# Minibinder mutations at the interface with a *Methylobacterium* DUF4142 protein

The target was a DUF4142 domain-containing protein from *Methylobacterium*.

Target sequence: MTPRLCCSFSFWPLTRCVLGVSPLLICATPPASFAQPAQLAAKDGSTKALDAATFIRLAHSSAAVQARAAELAATRDTRSEAKVYAHRMVEFRREQLSRLEAAARDEKVDIPKQLEMEHRAIFENLEPLDHLELTRRYAEFQVQALEQEIEIYDRAAKAADERMRRLAAEISPDLRRYLDEARAIQIASRP

Starting binder sequence: MSEIKEEDLKEVFRIIEEKIERGEISDEDIEAFWRLFMFLNLSPSVSDEAKERGRRVWRRILRS

A model of the two together, with the target as the first chain:
């Protein structure tokens, strides 16, 4: 038996993930009259622009983690509706990733491999579950993750960048259909 | 399975909410919060209240 273990979710340094946003602000509790947030944020009454590089990286990260979760659900002993859904999701995400990777090359966006730690932590939360709990948690994850993903694409649909608008128009309808299916599976998986 | 401390989460949310109000959200902050939020969705130890706050913060990030 190998203990390579610390592979489990438990040794993931929570503090580092939590503080990846700026740990030094803890020390500097409201310094901040120097910051003028109202002047910078107020210009776009509807939405703040999300630039193409940020969109591509977020969308790729979401698609990649969901492809790996779908592969787990498709190959394990999940209930049949979830398994059929997961097989379709694997194929959908393969195509989506291909489009995002082409966009990253065209925009010269670097997609960092380090996202693998977050993806692995997600797998480690799903992988040890037995088949009934795996089905339920996969469906729960799908609903939450698709809602989060769709918000990125809704922002891209309003972007000045035409490539972002085109990707959103091509991909978002499929995401919404999958969200409806995931919600149905979640309901059917309740005890 | 390791657990996330609610105190740490509340502090992270407060820090991000303050940055949103000040217009100081960077692309690195967006990417870091995305990773945290995806993890929160899977964690059984995170309360529904904290997950809902994370959703509200995320929507504010995207709208601000």
């Amino acid at each position: 038996m190998t203990p390579r273990l610390c592979c489990s979710f438990s040794f993931w340094p929570l503090t580092r993930c939590v503080l990846g946003v700026s740990p030094l602000l803890i020390c500097a509790t409201p310094p901040a009259s120097f910051a003028q947030p109202a002047q910078l944020a107020a210009k776009d009454g509807s939405t703040k622009a999300l630039d193409a590089a940020t969109f591509i990286r977020l969308a790729h990260s979401s698609a990649a983690v969901q492809a790996r979760a779908a592969e787990l659900a498709a190959t394990r002993d999940t209930r049949s509706e979830a398994k059929v859904y997961a097989h379709r999701m694997v194929e959908f995400r393969r195509e989506q990733l291909s489009r995002l990777e082409a966009a990253a090359r065209d925009e010269k966006v670097d997609i960092p491999k380090q996202l693998e730690m977050e993806h692995r932590a997600i797998f480690e939360n799903l992988e040890p579950l037995d088949h009934l709990e795996l089905t339920r948690r996969y469906a729960e994850f799908q609903v939450q993750a698709l809602e989060q993903e769709i918000e990125i694409y809704d922002r891209a649909a309003k972007a000045a960048d035409e490539r972002m608008r085109r990707l959103a128009a091509e991909i978002s309808p499929d995401l919404r259909r999958y969200l409806d299916e995931a919600r149905a599976i979640q309901i059917a998986s309740r005890p | 399975m390791s657990e996330i401390k609610e105190e740490d989460l509340k502090e992270v949310f407060r820090i991000i909410e303050e940055k949103i109000e000040r217009g100081e959200i960077s692309d690195e902050d967006i990417e870091a919060f995305w990773r945290l939020f995806m993890f929160l969705n899977l964690s059984p130890s995170v309360s529904d209240e904290a997950k809902e706050r994370g959703r509200r913060v995320w929507r504010r990030i995207l709208r601000s």

All structures and binding outcomes were computed, and none was measured.

## Helices 2 and 3 near target R57 and E151

Round 1 combined E to R at position 31 with W to Y at position 58, and predicted binding got worse. Binder E31 had formed a salt bridge with target R57, while binder W58 had rested against target Q148 and I152 and hydrogen-bonded to E151. The variant could not be placed reliably on the target. Charge repulsion or the smaller ring may have contributed, but neither mutation was tested alone. The starting design remained the current lead.

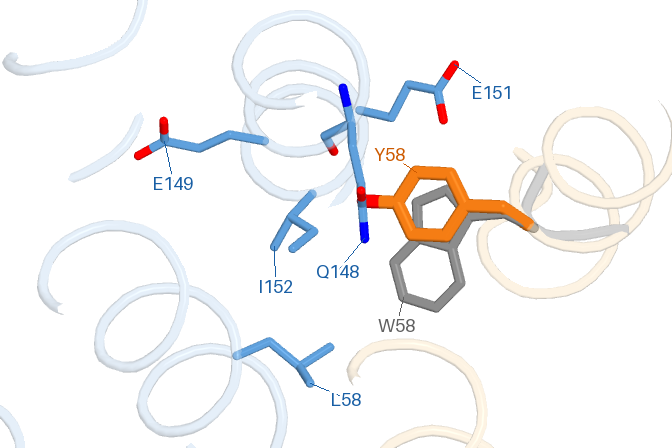
W to Y at position 58 is overlaid on the earlier pose, with the old side chain gray, the new one orange, and target L58, Q148, E151 and I152 blue. Throughout, dashed lines are the polar contacts of just the one model drawn; only those that persist from model to model count as bonds in the text.

In round 2, V to M at position 12 and R to E at position 59 left predicted binding about level with the current lead. Binder position 12, in helix 1, lost its contact with target V18. In helix 3, a salt bridge to target E151 gave way to neighbouring negative charges. The binder shifted and its R63 reached target T47, possibly offsetting these losses. Neither mutation was kept.

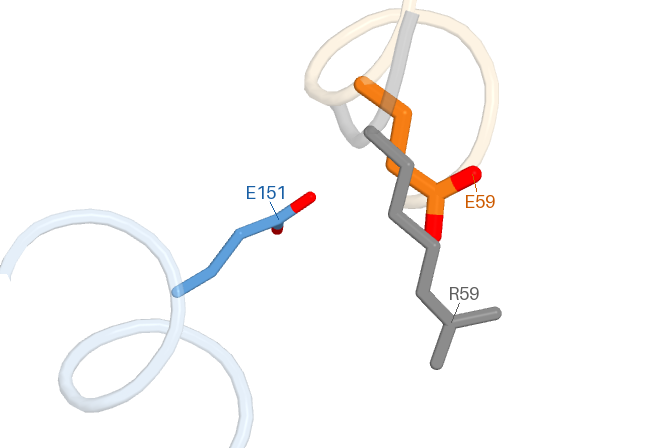
R to E at position 59 is shown beside target E151.

## Helices 1 and 2

In round 3, predicted binding by the variant with E to Y at position 21 resembled that of the current lead. Neither side chain at this helix 1 position held a consistent target contact. The pose moved, trading some contacts elsewhere for others, and the mutation was not retained.

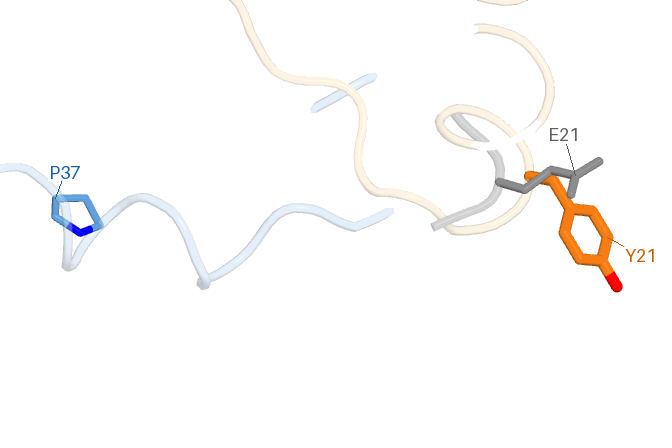
E to Y at position 21 is shown with target P37.

Under F to Y at position 39, in round 4, modelled affinity hardly moved. The helix 2 ring had lain against target W12, and with a hydroxyl added it met target A121 in a shifted pose. Either aromatic residue appeared acceptable, and F39 stayed.

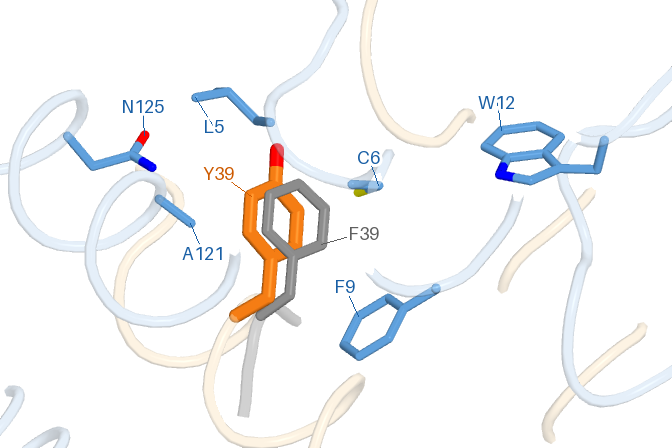
F to Y at position 39 is shown with target W12, A121 and N125.

Relative to the current lead, W to H at position 34, in round 5, was predicted to bind far better. In helix 2, binder W34 had contacted target L58, S61, S62, Q148 and I152. H34 kept the contacts with L58, S61 and S62. As the pose adjusted, binder I30 reached target L58, although binder F39 left target W12 and binder W58 lost its hydrogen bond to target E151. The smaller, more polar ring may have suited the two serines and let the helix settle better. This variant became the current lead.

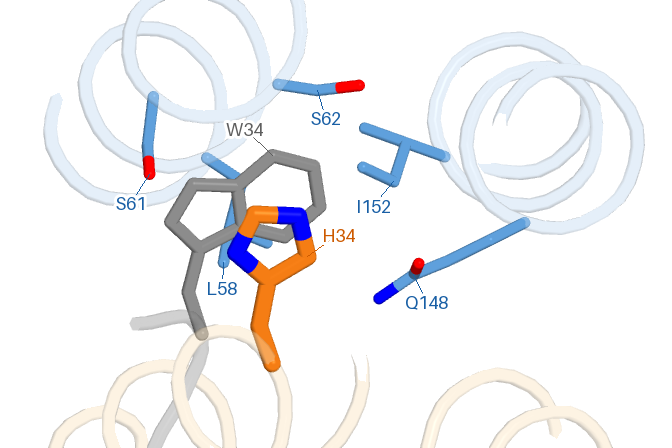
W to H at position 34 is shown among target L58, S61, S62, Q148 and I152.

## The face opposite target F141 to R155

When it came to L to Q at position 62, in round 6, predicted binding got far worse. Near the end of helix 3, binder L62 had packed against target E151 and I152, with a backbone hydrogen bond to R155. Q62 retained only the E151 contact, and binder P44 lost target N125 as the pose changed. A polar amide was probably a poor partner for the hydrophobic target I152. L62 was retained.

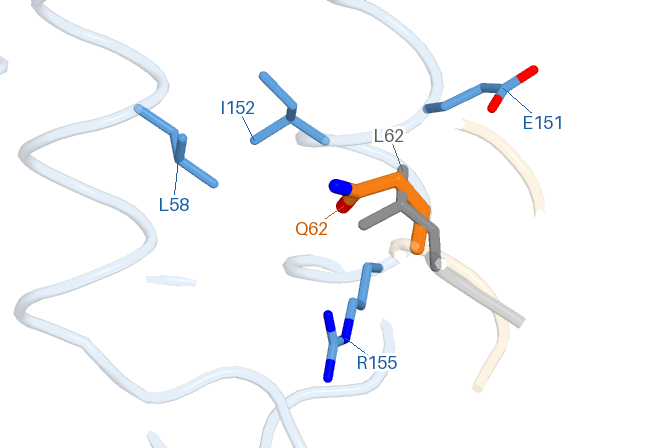
L to Q at position 62 is shown with target L58, E151, I152 and R155.

In round 7, R to L at position 55 raised predicted binding above the current lead. Binder R55, in helix 3, had only grazed target Q144 and E147, making no salt bridge despite its charge. L55 packed against target E147, and binder L42 gained a backbone hydrogen bond to target N125 in the adjusted pose. Leucine plausibly fitted the carbon portion of the glutamate better than a long, flexible arginine did. The mutation was carried forward with H34.

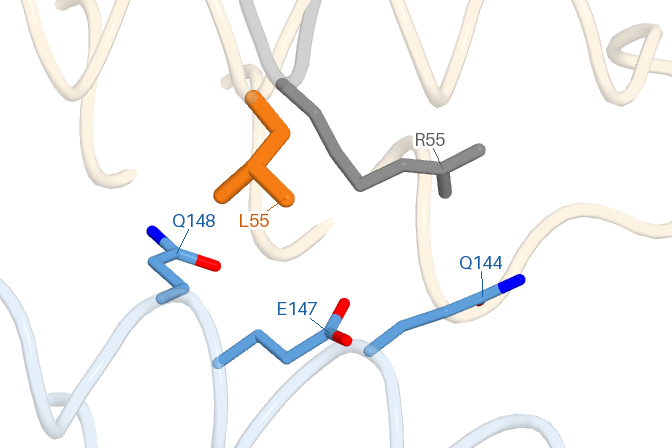
R to L at position 55 is shown with target Q144, E147 and Q148.

In round 8, predicted binding by the variant with F to L at position 37 and N to F at position 41 surpassed that of the current lead. In helix 2, binder L37 only brushed target Q148, where F37 had packed. Binder F41 gave up the hydrogen bonds of N41 to target R137 and Q148, but lay across target F141, Q144, A145 and Q148.

Binder M38 and L55 also reached target Q148, and binder R59 gained a salt bridge to target E147. Binder H34 lost its packing and backbone hydrogen bond with target Q148, and binder R35 its salt bridge to target E118. Broader nonpolar coverage may have outweighed these losses, although neither mutation could be credited alone. Both entered the current lead.

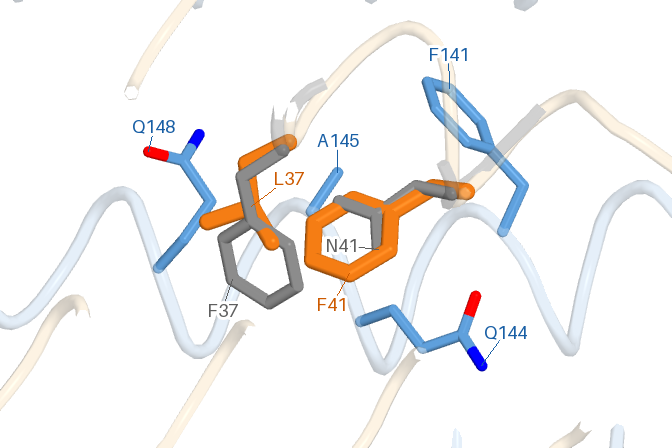
N to F at position 41 and F to L at position 37 are shown with target F141, Q144, A145 and Q148.

Under M to I at position 38 and R to K at position 59, in round 9, computed affinity was essentially unchanged. Binder I38 kept the helix 2 contacts with target V65 and Q148 but lost F141. Binder K59 still touched target E151, without the salt bridges to E147 and E151. As in round 2, ion pairing at position 59 appeared dispensable, though it was never tested in isolation. The pair was not adopted.

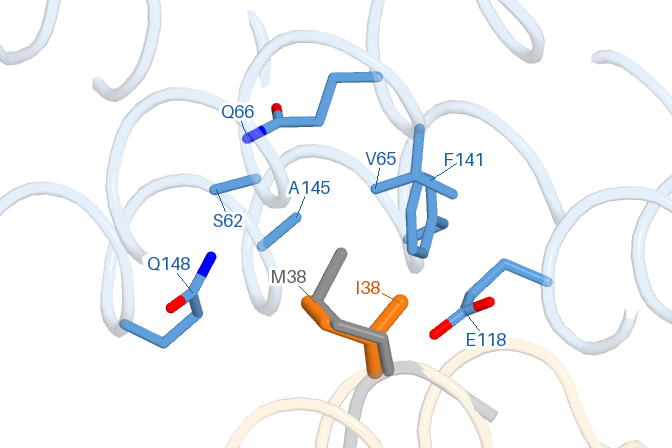
M to I at position 38 is shown with target V65, F141 and Q148.

Relative to the current lead, M to I at position 38 alone, in round 10, was predicted to bind about equally. The shorter, branched side chain again held target V65 and Q148 and lost F141, suggesting that this last contact was not essential. M38 stayed.

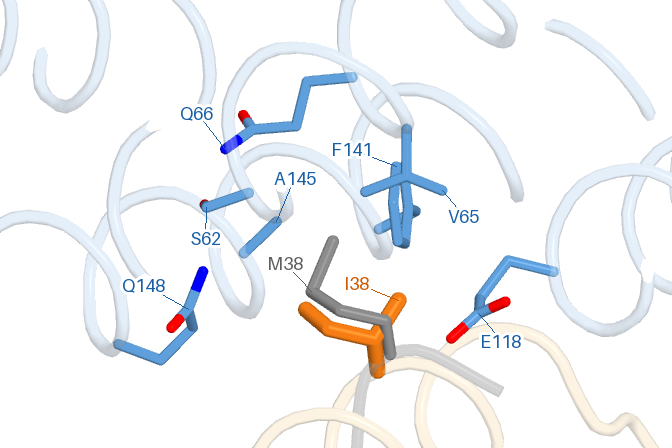
M to I at position 38 is shown among target S62, V65, F141, A145 and Q148.

With L to A at position 42, in round 11, predicted binding stayed about where it was. Binder L42, in helix 2, had contacted target A121, I122 and F141. Alanine still reached I122 and F141, and the backbone hydrogen bond switched from target N125 to R137. Binder H34 also rearranged its contacts with target Q148. A methyl group apparently sufficed here, but the current lead kept L42.

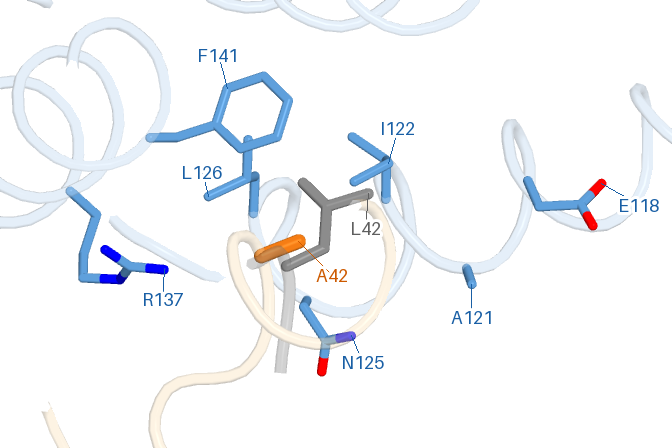
L to A at position 42 is shown with target A121, I122, N125, R137 and F141.

## The N-terminal region and the flanks of helix 2

In round 12, I to E at position 4 left predicted binding flat against the current lead. This loop residue went from skimming target F11 to skimming target W12. The shifted pose brought binder V12 to target T15 and paired binder R35 with target E118, without evident benefit. The mutation was not kept.

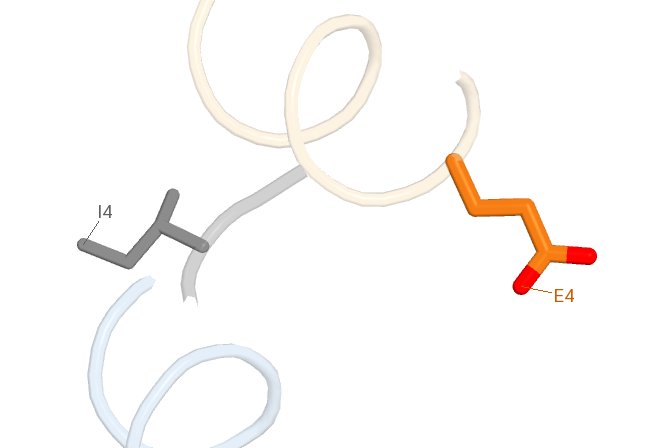
I to E at position 4 is shown with the old binder overlaid on the new pose and no target residue close enough to draw.

In round 13, predicted binding by the variant with I to F at position 30 trailed far behind that of the current lead. Binder I30 had rested on target L58, and F30 touched both T54 and L58. The pose shifted and binder R35 and M38 gained contacts, but target Q148 lost its hydrogen bond with binder H34 and its packing with binder M38. Binder L55 also left target E147. The bulkier ring may have levered helix 2 out of a more favorable position. I30 was retained.

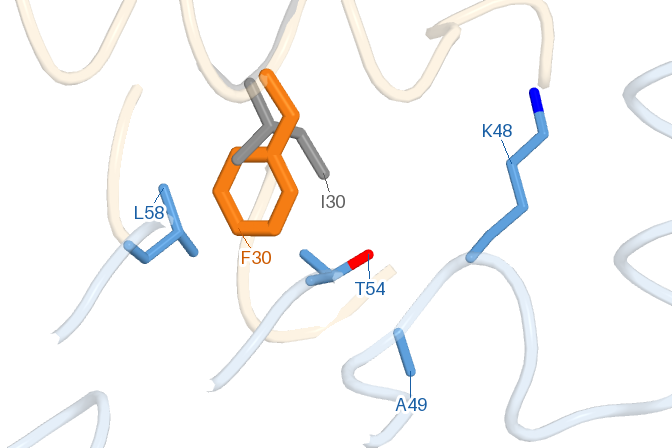
I to F at position 30 is shown with target K48, A49, T54 and L58.

Under F to Y at position 39, retested on the current lead in round 14, modelled affinity again held steady. Both rings lay against target M117 and A121, so the hydroxyl seemed to add little. F39 stayed.

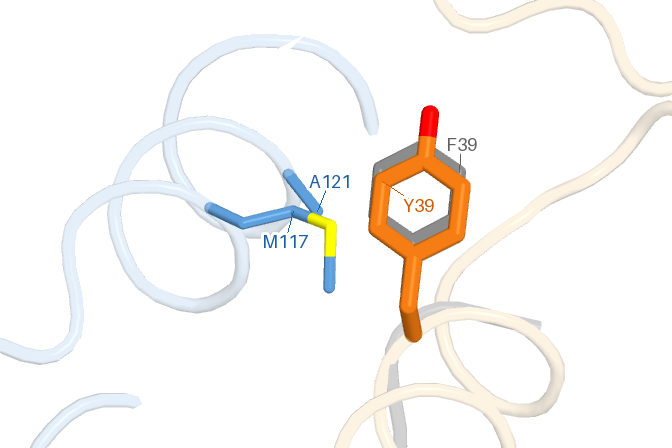
F to Y at position 39 is shown with target M117 and A121.

Relative to the current lead, S to A at position 2, in round 15, was expected to bind much the same. Neither residue in this terminal loop engaged the target consistently, and the mutation was dropped.

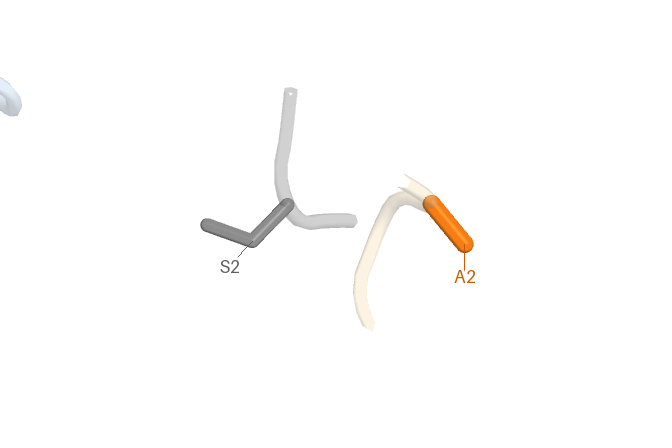
S to A at position 2 is shown with the old binder overlaid on the new pose and no target residue within drawing range.

As for E to F at position 11, in round 16, predicted binding remained about the same. This helix 1 position made no lasting target contact before or after, so the new ring apparently found no partner. The current lead was unchanged.

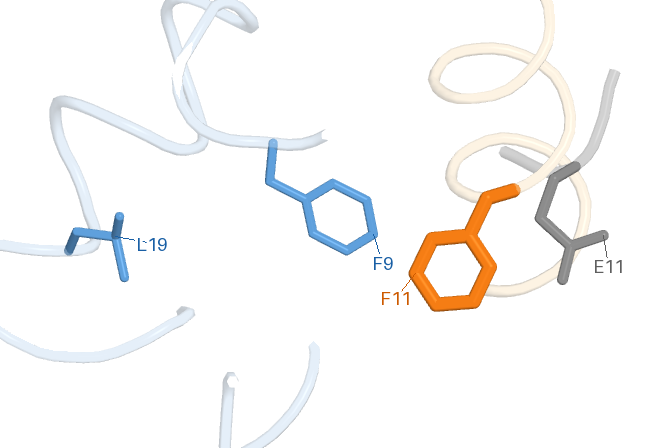
E to F at binder position 11 is shown with target F9 and L19.

## The whole interface

The best design was the round 8 variant, carrying W to H at position 34, F to L at position 37, N to F at position 41 and R to L at position 55. It was predicted to bind far better than the starting design, with a confidently modelled interface.

Final binder sequence: MSEIKEEDLKEVFRIIEEKIERGEISDEDIEAFHRLLMFLFLSPSVSDEAKERGLRVWRRILRS

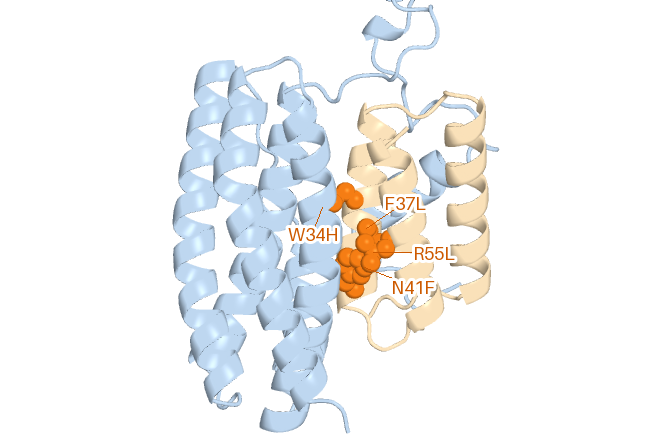
The final complex is shown with the target pale blue, the binder pale orange and the side chains that differ from the start as orange spheres.

The predictions favored an interface carried by binder helices 2 and 3. Helix 2 did best with a compact aliphatic residue at position 30 against target L58, and histidine at 34 beside target S61 and S62. Phenylalanine at 41, spanning target F141 to Q148, was favored in combination with leucine at 37. Helix 3 did best with leucine at 55 against target E147 and Q148, and at 62 against target E151 and I152, so nonpolar packing suited even this acidic stretch. Binder E31 and W58 were worth preserving, although they were only changed together.

Binder position 38 accepted methionine or isoleucine, 39 phenylalanine or tyrosine, and 42 leucine or alanine, while mutations in the N-terminal loop and helix 1 brought no predicted gain. The predictions argued against bulky rings at 30 and 34, a polar amide at 62 and an unpaired arginine at 55. At 30 and 34, the smaller side chain was favored even though the larger one touched more of the target.